An arginine one place from the end of the target's sequence sits where both chains of this antibody meet, surrounded by acidic, polar and hydrophobic side chains. The target is a DUF4166 domain-containing protein from Actinomycetota, possibly just one domain of it, and the binder is an antibody Fv. All structures and outcomes here are computed predictions, and none has been measured in a lab.

Target sequence: MQRSAPRETDAAPQLDGHWAVERRGGLLPPLIGVRKRIAGDRGVTVVGPLPGVPFRVHGLELRYEAPLSGFVDRLVPEVGGFSGRAFFHGFEYGTFALTKLERGERGVRS

Starting Fv: VH: QITLKESGPTLVKPTQTLTLTCTFSGFPLNGRNLAVSWIRQPPGKALEWLASIYIYDVKRYNPSLKSRLTVTKDTSKNQVVLTMTNMDPVDTATYYCARTDDDVIDYWGQGTLVTVSS VL: DIQMTQSPSSLSTSVGDRVTITCRASQDILDLLAWYQQKPGKAPKLLIYDADLLQSGVASRFSGSGSGTDFTFTISSLQPEDVATYFCQQYFADPPTFGQGTKLEIK

The predicted pose of the binder on its target:
């Protein structure tokens, strides 16, 4: 009996939300102020005031869209959030952590 | 008190370039995720975001209009300038500058109506 | 682009009544939604941000709720000075986009 493919949200508990991104290793630049917003099967990586970079969510993979096609993040659940491995065309170039932001931590308004 | 005020021409002919200046006070454009944003509202229609500019000269543009828009700033004068090329009658609108704080638009200028007609 | 659809497009009610306006996003936007009040001939004024947080200096009769795709704006007891157009705006992804507005009138 063939079942429909599971949805990404079914396999990736609590991935929705606002996430701080912290560099752990590799060729990643400092990720100060980098955030990910994830909602269902879509998300956006936000680097301060720069234009957001959209991605699709497939299970625990974040698959970027143009102009960053070929970039994929693979996430692994851990205590307090996720760890991530950053790939370009299958080549891992860095690692990072996702820590969920609370409402008071998402931005500082004047 | 935080204020923003738009200035520039109120009548522009089709194909001309519109230049608007936003003069703001009561906050410096520094050290935070503060931006000055431009938003327009055609008569009787929904608001449309045009562009935002931040302290490090980082700029964001509405993709549908990016080829026509330029935003620049002079932080010493507390001014932001919007330039929009190849104006058309459909671009007739009230143009607002506004402060954006962490993506939330919290203070708006009074707006200036720009009419595009021959 | 994320489309924001408001309902109703216009509403006429009495002073003291409870007013409810809804906003639906074409995709999940978490709680990244603001509500604005715009009086005729005036600039918009921010009332609610992050779906349910009241902007400083805004009357407590205004409130917001919702997350995901469905959002509600409420005036608990309509006052004469609340005659305006109300609209929502998402800031989950660029370009930030606005609802078409709900014109609120008093009978």

The prefixes H: and L: mark the binder's heavy and light chains, and target residues carry no prefix. Numbering runs sequentially along each chain rather than following an antibody scheme.

That arginine is R109, and it shares the site with three others: R37, R103 and R106. At the start, aspartates in CDR-H3, CDR-L1 and CDR-L2 pair with them, while CDR-H2 rests on a nonpolar loop formed by P49, L50 and P51. Each variant is built on the best design so far, called the reference, and compared with it.

The first variant is H:Y54F/L:A93M. H:Y54 lies against P49, and L:A93 only grazes V44. The predicted effect is strongly positive, and this becomes the reference. H:F54 keeps the proline contact, while L:M93 brushes G43. A ring without a hydroxyl may suit the nonpolar loop, but such similar contacts do not explain so large a gain, and neither change can take the credit alone.

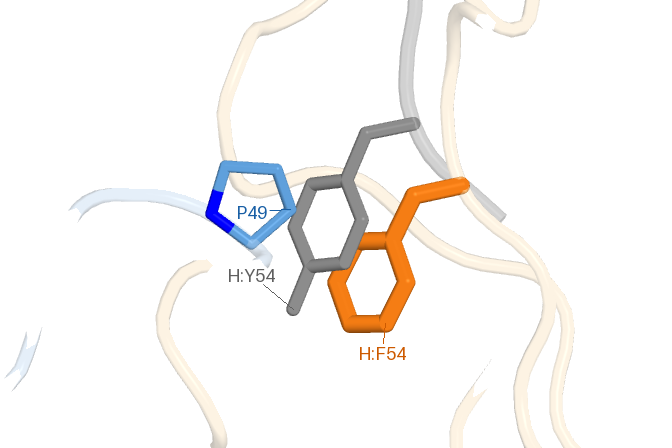
H:Y54F beside P49, with the old side chain in gray, the new one in orange and the target's residues in blue. Each close-up shows one of several predicted models, with close polar atoms joined by dashes; only those that persist from model to model count as bonds in the text.

Next comes H:R32H/L:Q55W. H:R32 in CDR-H1 rests on G48, and L:Q55 in CDR-L2 hydrogen-bonds to R109. This variant ranks worse. The histidine only skims G48 and P49, the tryptophan finds no lasting contact, and the salt bridge from H:D106 to R109 disappears. Although new contacts form elsewhere, taking two polar partners away from R109 is a plausible cost.

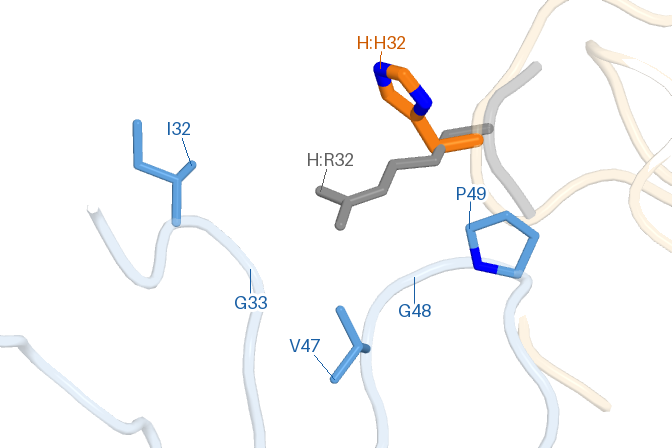
H:R32H, shown with target residues I32, G33, V47, G48 and P49.

In L:L30Y/L:Y49F, the leucine being replaced nestles among G17, H18, I38 and A39, and the framework tyrosine lies against R109. Predicted affinity falls. L:Y30 reaches D16, G17 and K100 but leaves H18, I38 and A39, suggesting that the ring fits the leucine's niche poorly. L:F49 meets G107 and V108 instead of R109, which also loses H:V104 and H:D106. Either disturbance could be responsible.

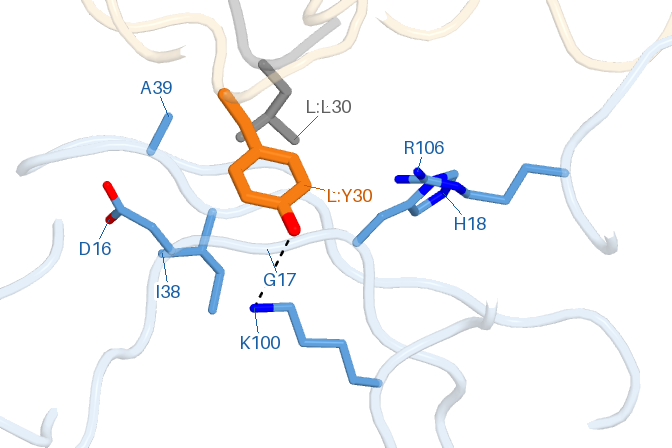
L:L30Y among D16, G17, H18, I38, A39 and K100.

H:R32L/L:L32D/L:Y91R alters three loops. H:R32 contacts G48, L:L32 sits against H18 and R37, and L:Y91 makes a backbone hydrogen bond to R37. Predicted binding is essentially unchanged, so the reference stays. H:L32 settles on P49, and L:D32 hydrogen-bonds to H18. L:R91 keeps the backbone bond but puts a positive charge near R37, and L:D50 loses its salt bridge to R106. Gains and losses may cancel.

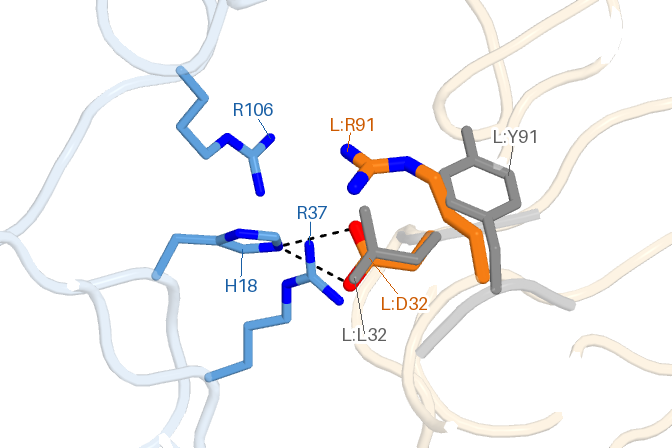
L:L32D/L:Y91R with H18, R37 and R106.

The same aspartate appears in H:R32K/L:L32D/L:Q55E. In the reference, H:R32 touches G48, L:L32 touches H18 and R37, and L:Q55 hydrogen-bonds to R109. Predicted affinity rises, and all three changes are carried forward. L:D32 bonds to H18 and pairs with R106, L:E55 forms a salt bridge with R109, and H:K32 lightly touches G33 and P49. Extra negative charge probably suits these arginines, though no single change is isolated.

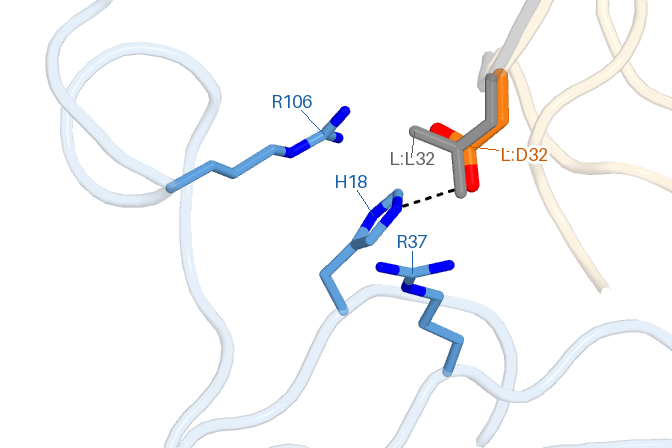
L:L32D with H18, R37 and R106.

H:R99Y/L:D50W swaps two charged residues for aromatics. H:R99 in CDR-H3 hydrogen-bonds to the backbone of S110, and L:D50 uses its own backbone to bond to R103. The predicted effect is negative. L:W50 retains that bond and lies against R103 and R106, while H:Y99 has no stable hold on the target. The added packing apparently fails to make up for a lost hydrogen bond and one less acid near the arginines.

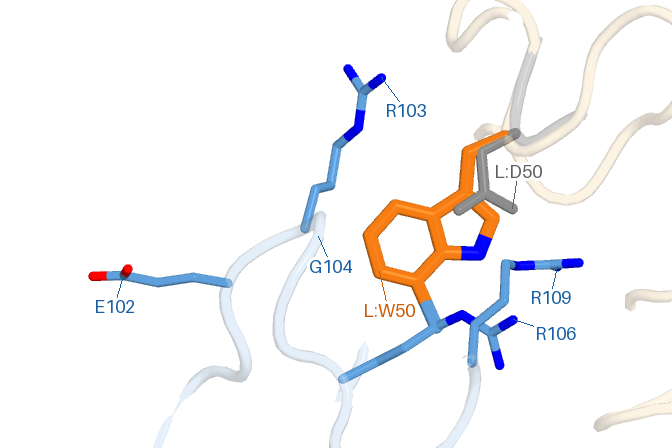
L:D50W alongside E102, R103, G104, R106 and R109.

With H:R60Y/L:Y91K, the changes fall on a CDR-H2 arginine that leans on P51 and the CDR-L3 tyrosine whose backbone bonds to R37. Predicted binding is reduced. H:Y60 is left with a glancing touch on P51, and L:K91 with little more on R37. Both contacts loosen, and lysine is an unlikely partner for arginine, so either change may contribute.

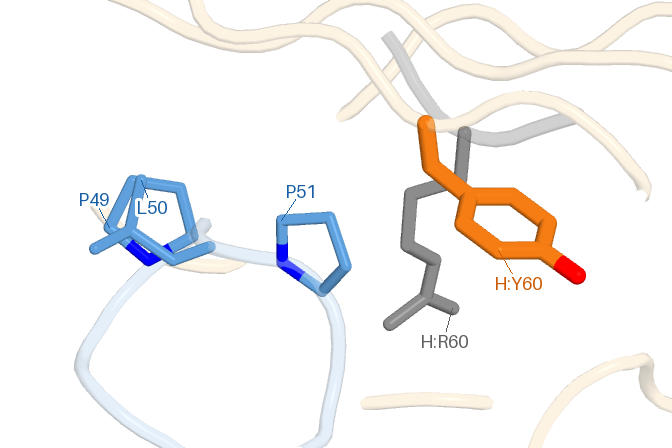
H:R60Y next to P49, L50 and P51.

In H:D102R/L:D31E, the heavy-chain aspartate just reaches R106 and G107, while the light-chain one forms salt bridges with both R103 and R106. The variant ranks worse than the reference. H:R102 rests on G107, and the longer L:E31 keeps the bridge to R106 but merely lies against R103. Turning an acid into a base beside the target's arginine-rich tail is a likely penalty.

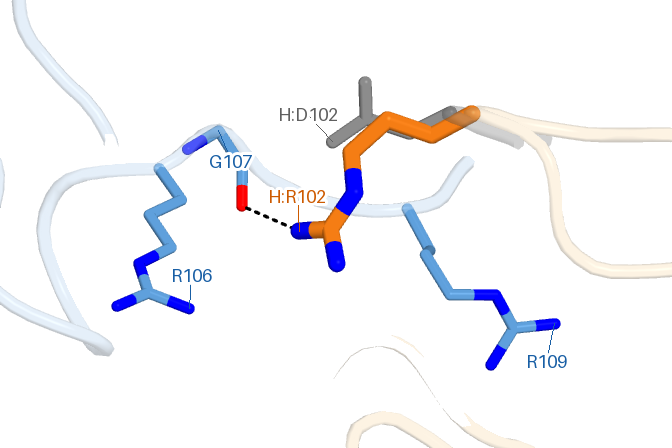
H:D102R near R106, G107 and R109.

Three aspartates are replaced in H:D101E/H:D103M/L:D52N. H:D101 contacts R109 and bonds to the backbone of S110, H:D103 pairs with R37, and L:D52 pairs with R103. The predicted effect is neutral, and the changes are not kept. H:E101 touches V108 and gains a salt bridge to R109, while L:N52 holds R103 by a hydrogen bond. H:M103 makes no lasting contact, and R37 also loses its bond to L:Y91. The new bridge may offset these losses, or the lost contacts may matter little.

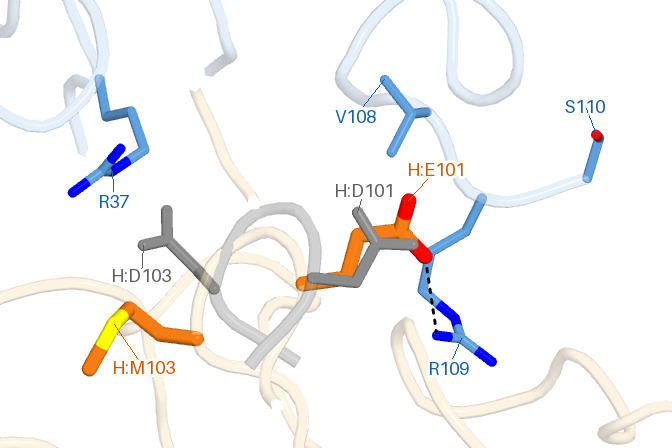
H:D101E/H:D103M with R37, V108, R109 and S110.

H:A35G/H:V58I removes a methyl group at one position and adds one at another. H:A35 in CDR-H1 has no consistent contact with the target, and H:V58 sits on P49 and L50. Predicted binding is improved, making this the new reference. H:I58 covers the same two residues, and H:G35 stays out of contact. Isoleucine may fill the space against the loop more fully, or glycine may act indirectly; the contacts do not settle it.

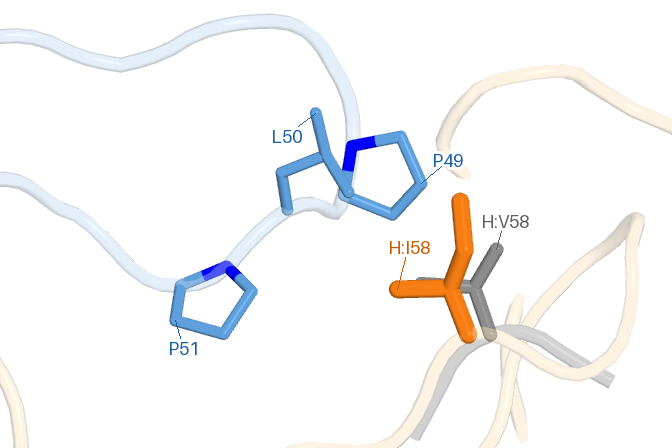
H:V58I against P49, L50 and P51.

From there comes H:I58R/H:D101T/H:D106F. H:I58 lies on P49 and L50, H:D101 engages R109 and S110, and H:D106 forms a salt bridge with R109. Predicted affinity falls sharply. H:R58 still touches its loop, but H:R60 loses a hydrogen bond to the P49 backbone. H:T101 and H:V104 now meet V108 instead of R109, H:F106 touches both, and the bridge from H:D103 to R37 breaks. Removing two acids and adding a base probably works against so positive a site.

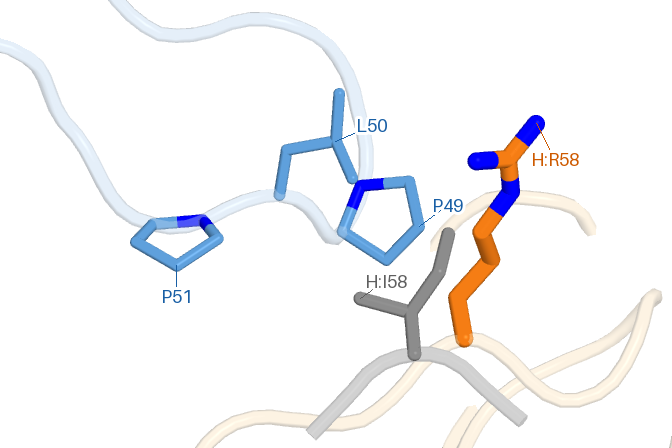
H:I58R against P49, L50 and P51.

In H:V104T/L:Y91V, the original valine flanks R109 and the tyrosine makes its backbone bond to R37. The variant ranks about level with the reference and is set aside. Both contacts survive. Threonine has nearly the shape of valine, and a backbone bond does not need an aromatic side chain, which probably explains the tolerance.

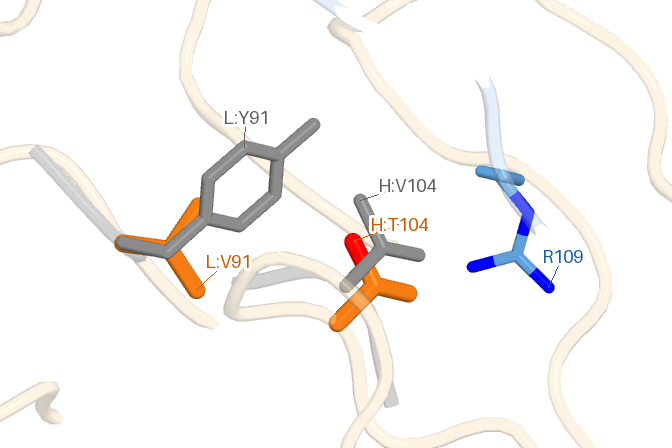
H:V104T/L:Y91V, shown with R109.

H:D101E/L:D31Q/L:E55Q revisits three acids. H:D101 contacts R109 and S110, L:D31 bridges to R103 and R106, and L:E55 bridges to R109. Predicted affinity holds roughly steady, and the reference remains. H:E101 keeps the aspartate's contacts, L:Q55 hydrogen-bonds to R109, and L:Q31 scarcely reaches R103. With other acids still nearby, these particular salt bridges appear dispensable.

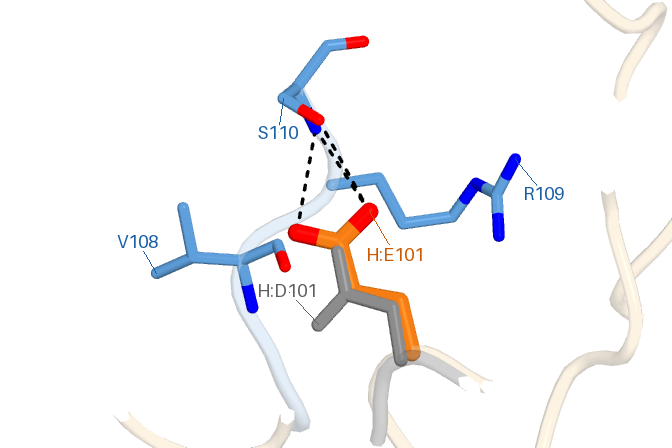
H:D101E beside V108, R109 and S110.

H:D101S/L:Y91L replaces the same aspartate on R109 and S110, together with the tyrosine bonded to R37. Predicted binding is about the same, so neither change is adopted. H:S101 gives up the R109 contact but still bonds to the backbone of S110, and L:L91 preserves the backbone bond to R37. This suggests that position H:101 does not need a charge.

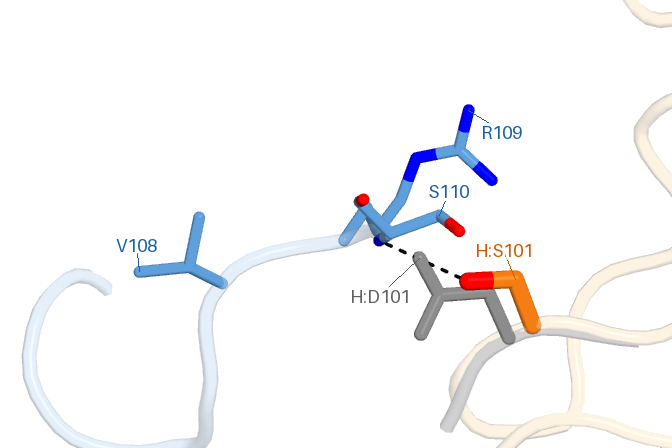
H:D101S beside V108, R109 and S110.

In H:K32L/H:I58V, the lysine sits at the fringe of G33 and P49, and the isoleucine covers P49 and L50. Here the predicted effect is negative. H:L32 lies against G48 and P49, and H:V58 keeps both of the isoleucine's partners, but H:R60 loses its bond to the P49 backbone. The result fits a preference for isoleucine at H:58, although the leucine could share the blame.

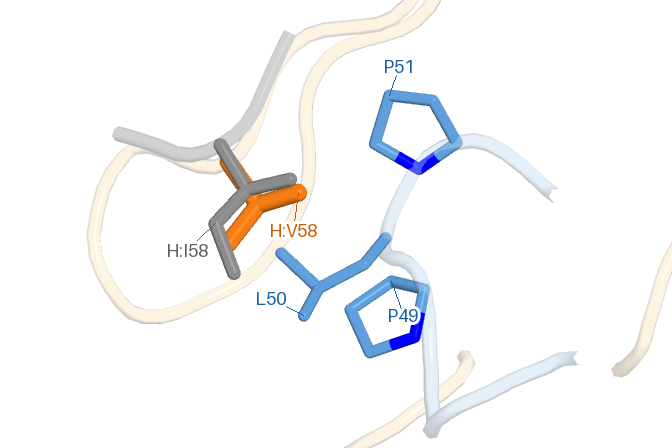
H:I58V against P49, L50 and P51.

H:F54Y/H:V104I changes the phenylalanine resting on P49 and the valine beside R109. The ranking hardly moves, and the reference is retained. Both new side chains keep the old contacts. Since the hydroxyl returns at no evident cost, its removal may not have driven the first variant's gain, unless H:I104 compensates here.

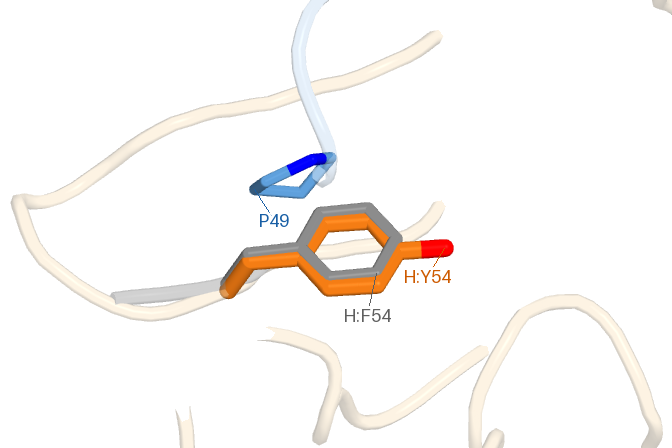
H:F54Y beside P49.

H:D102N/L:F92Y alters both CDR3 loops. H:D102 hydrogen-bonds to the backbone of G107, while L:F92 makes a backbone bond to R37 and lies across R37, I38 and A39. This variant ranks far worse. It cannot be placed reliably on the target, so there are no new contacts to interpret. The lost negative charge, or a hydroxyl forced into a snug contact, might be the cause, but both are conjecture.

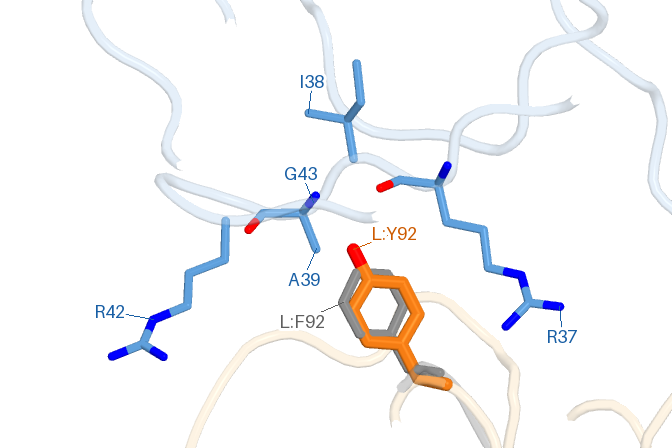
L:F92Y, laid onto the reference's pose, with R37, I38, A39, R42 and G43.

The best design overall is the reference established by H:A35G/H:V58I. In full it carries H:R32K/H:A35G/H:Y54F/H:V58I/L:L32D/L:Q55E/L:A93M. It ranks far better than the starting Fv, and its interface is predicted with confidence.

Final Fv: VH: QITLKESGPTLVKPTQTLTLTCTFSGFPLNGKNLGVSWIRQPPGKALEWLASIFIYDIKRYNPSLKSRLTVTKDTSKNQVVLTMTNMDPVDTATYYCARTDDDVIDYWGQGTLVTVSS VL: DIQMTQSPSSLSTSVGDRVTITCRASQDILDDLAWYQQKPGKAPKLLIYDADLLESGVASRFSGSGSGTDFTFTISSLQPEDVATYFCQQYFMDPPTFGQGTKLEIK

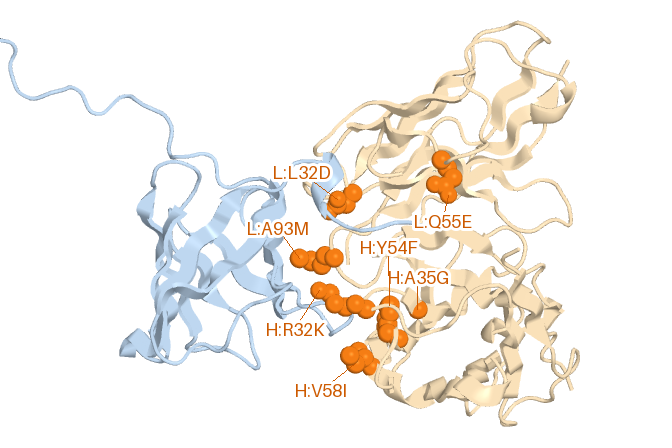
The final complex, with the target in pale blue, the binder in pale orange and the side chains that differ from the start as orange spheres.

Against this target, the predictions favor an acidic surface facing the arginines. R109 is held by H:D106 and L:E55, with H:V104 and L:Y49 alongside, and every variant seen to lose the H:D106 bridge ranks worse. L:D31 and L:D52 serve the R103 and R106 pair, H:D103 meets R37, and L:D32 bonds to H18. Some of these charges can go at little predicted cost, but aspartate is the safest choice at H:102 and H:106, and L:55 does best as glutamate or glutamine.

The predictions also favor closely fitting nonpolar side chains at two patches: L:L30 and L:F92 over I38 and A39, and an aromatic ring at H:54 with isoleucine at H:58 on the P49 loop. H:101, H:104 and L:91 allow some variety. The existing arginines H:R60 and H:R99, both seen bonding to the target's backbone, look worth keeping. The things to avoid are extra positive charge near the target's arginines and bulky aromatics in place of the residues that form hydrogen bonds or salt bridges. Because every variant combines changes, each of these single-position preferences remains an inference.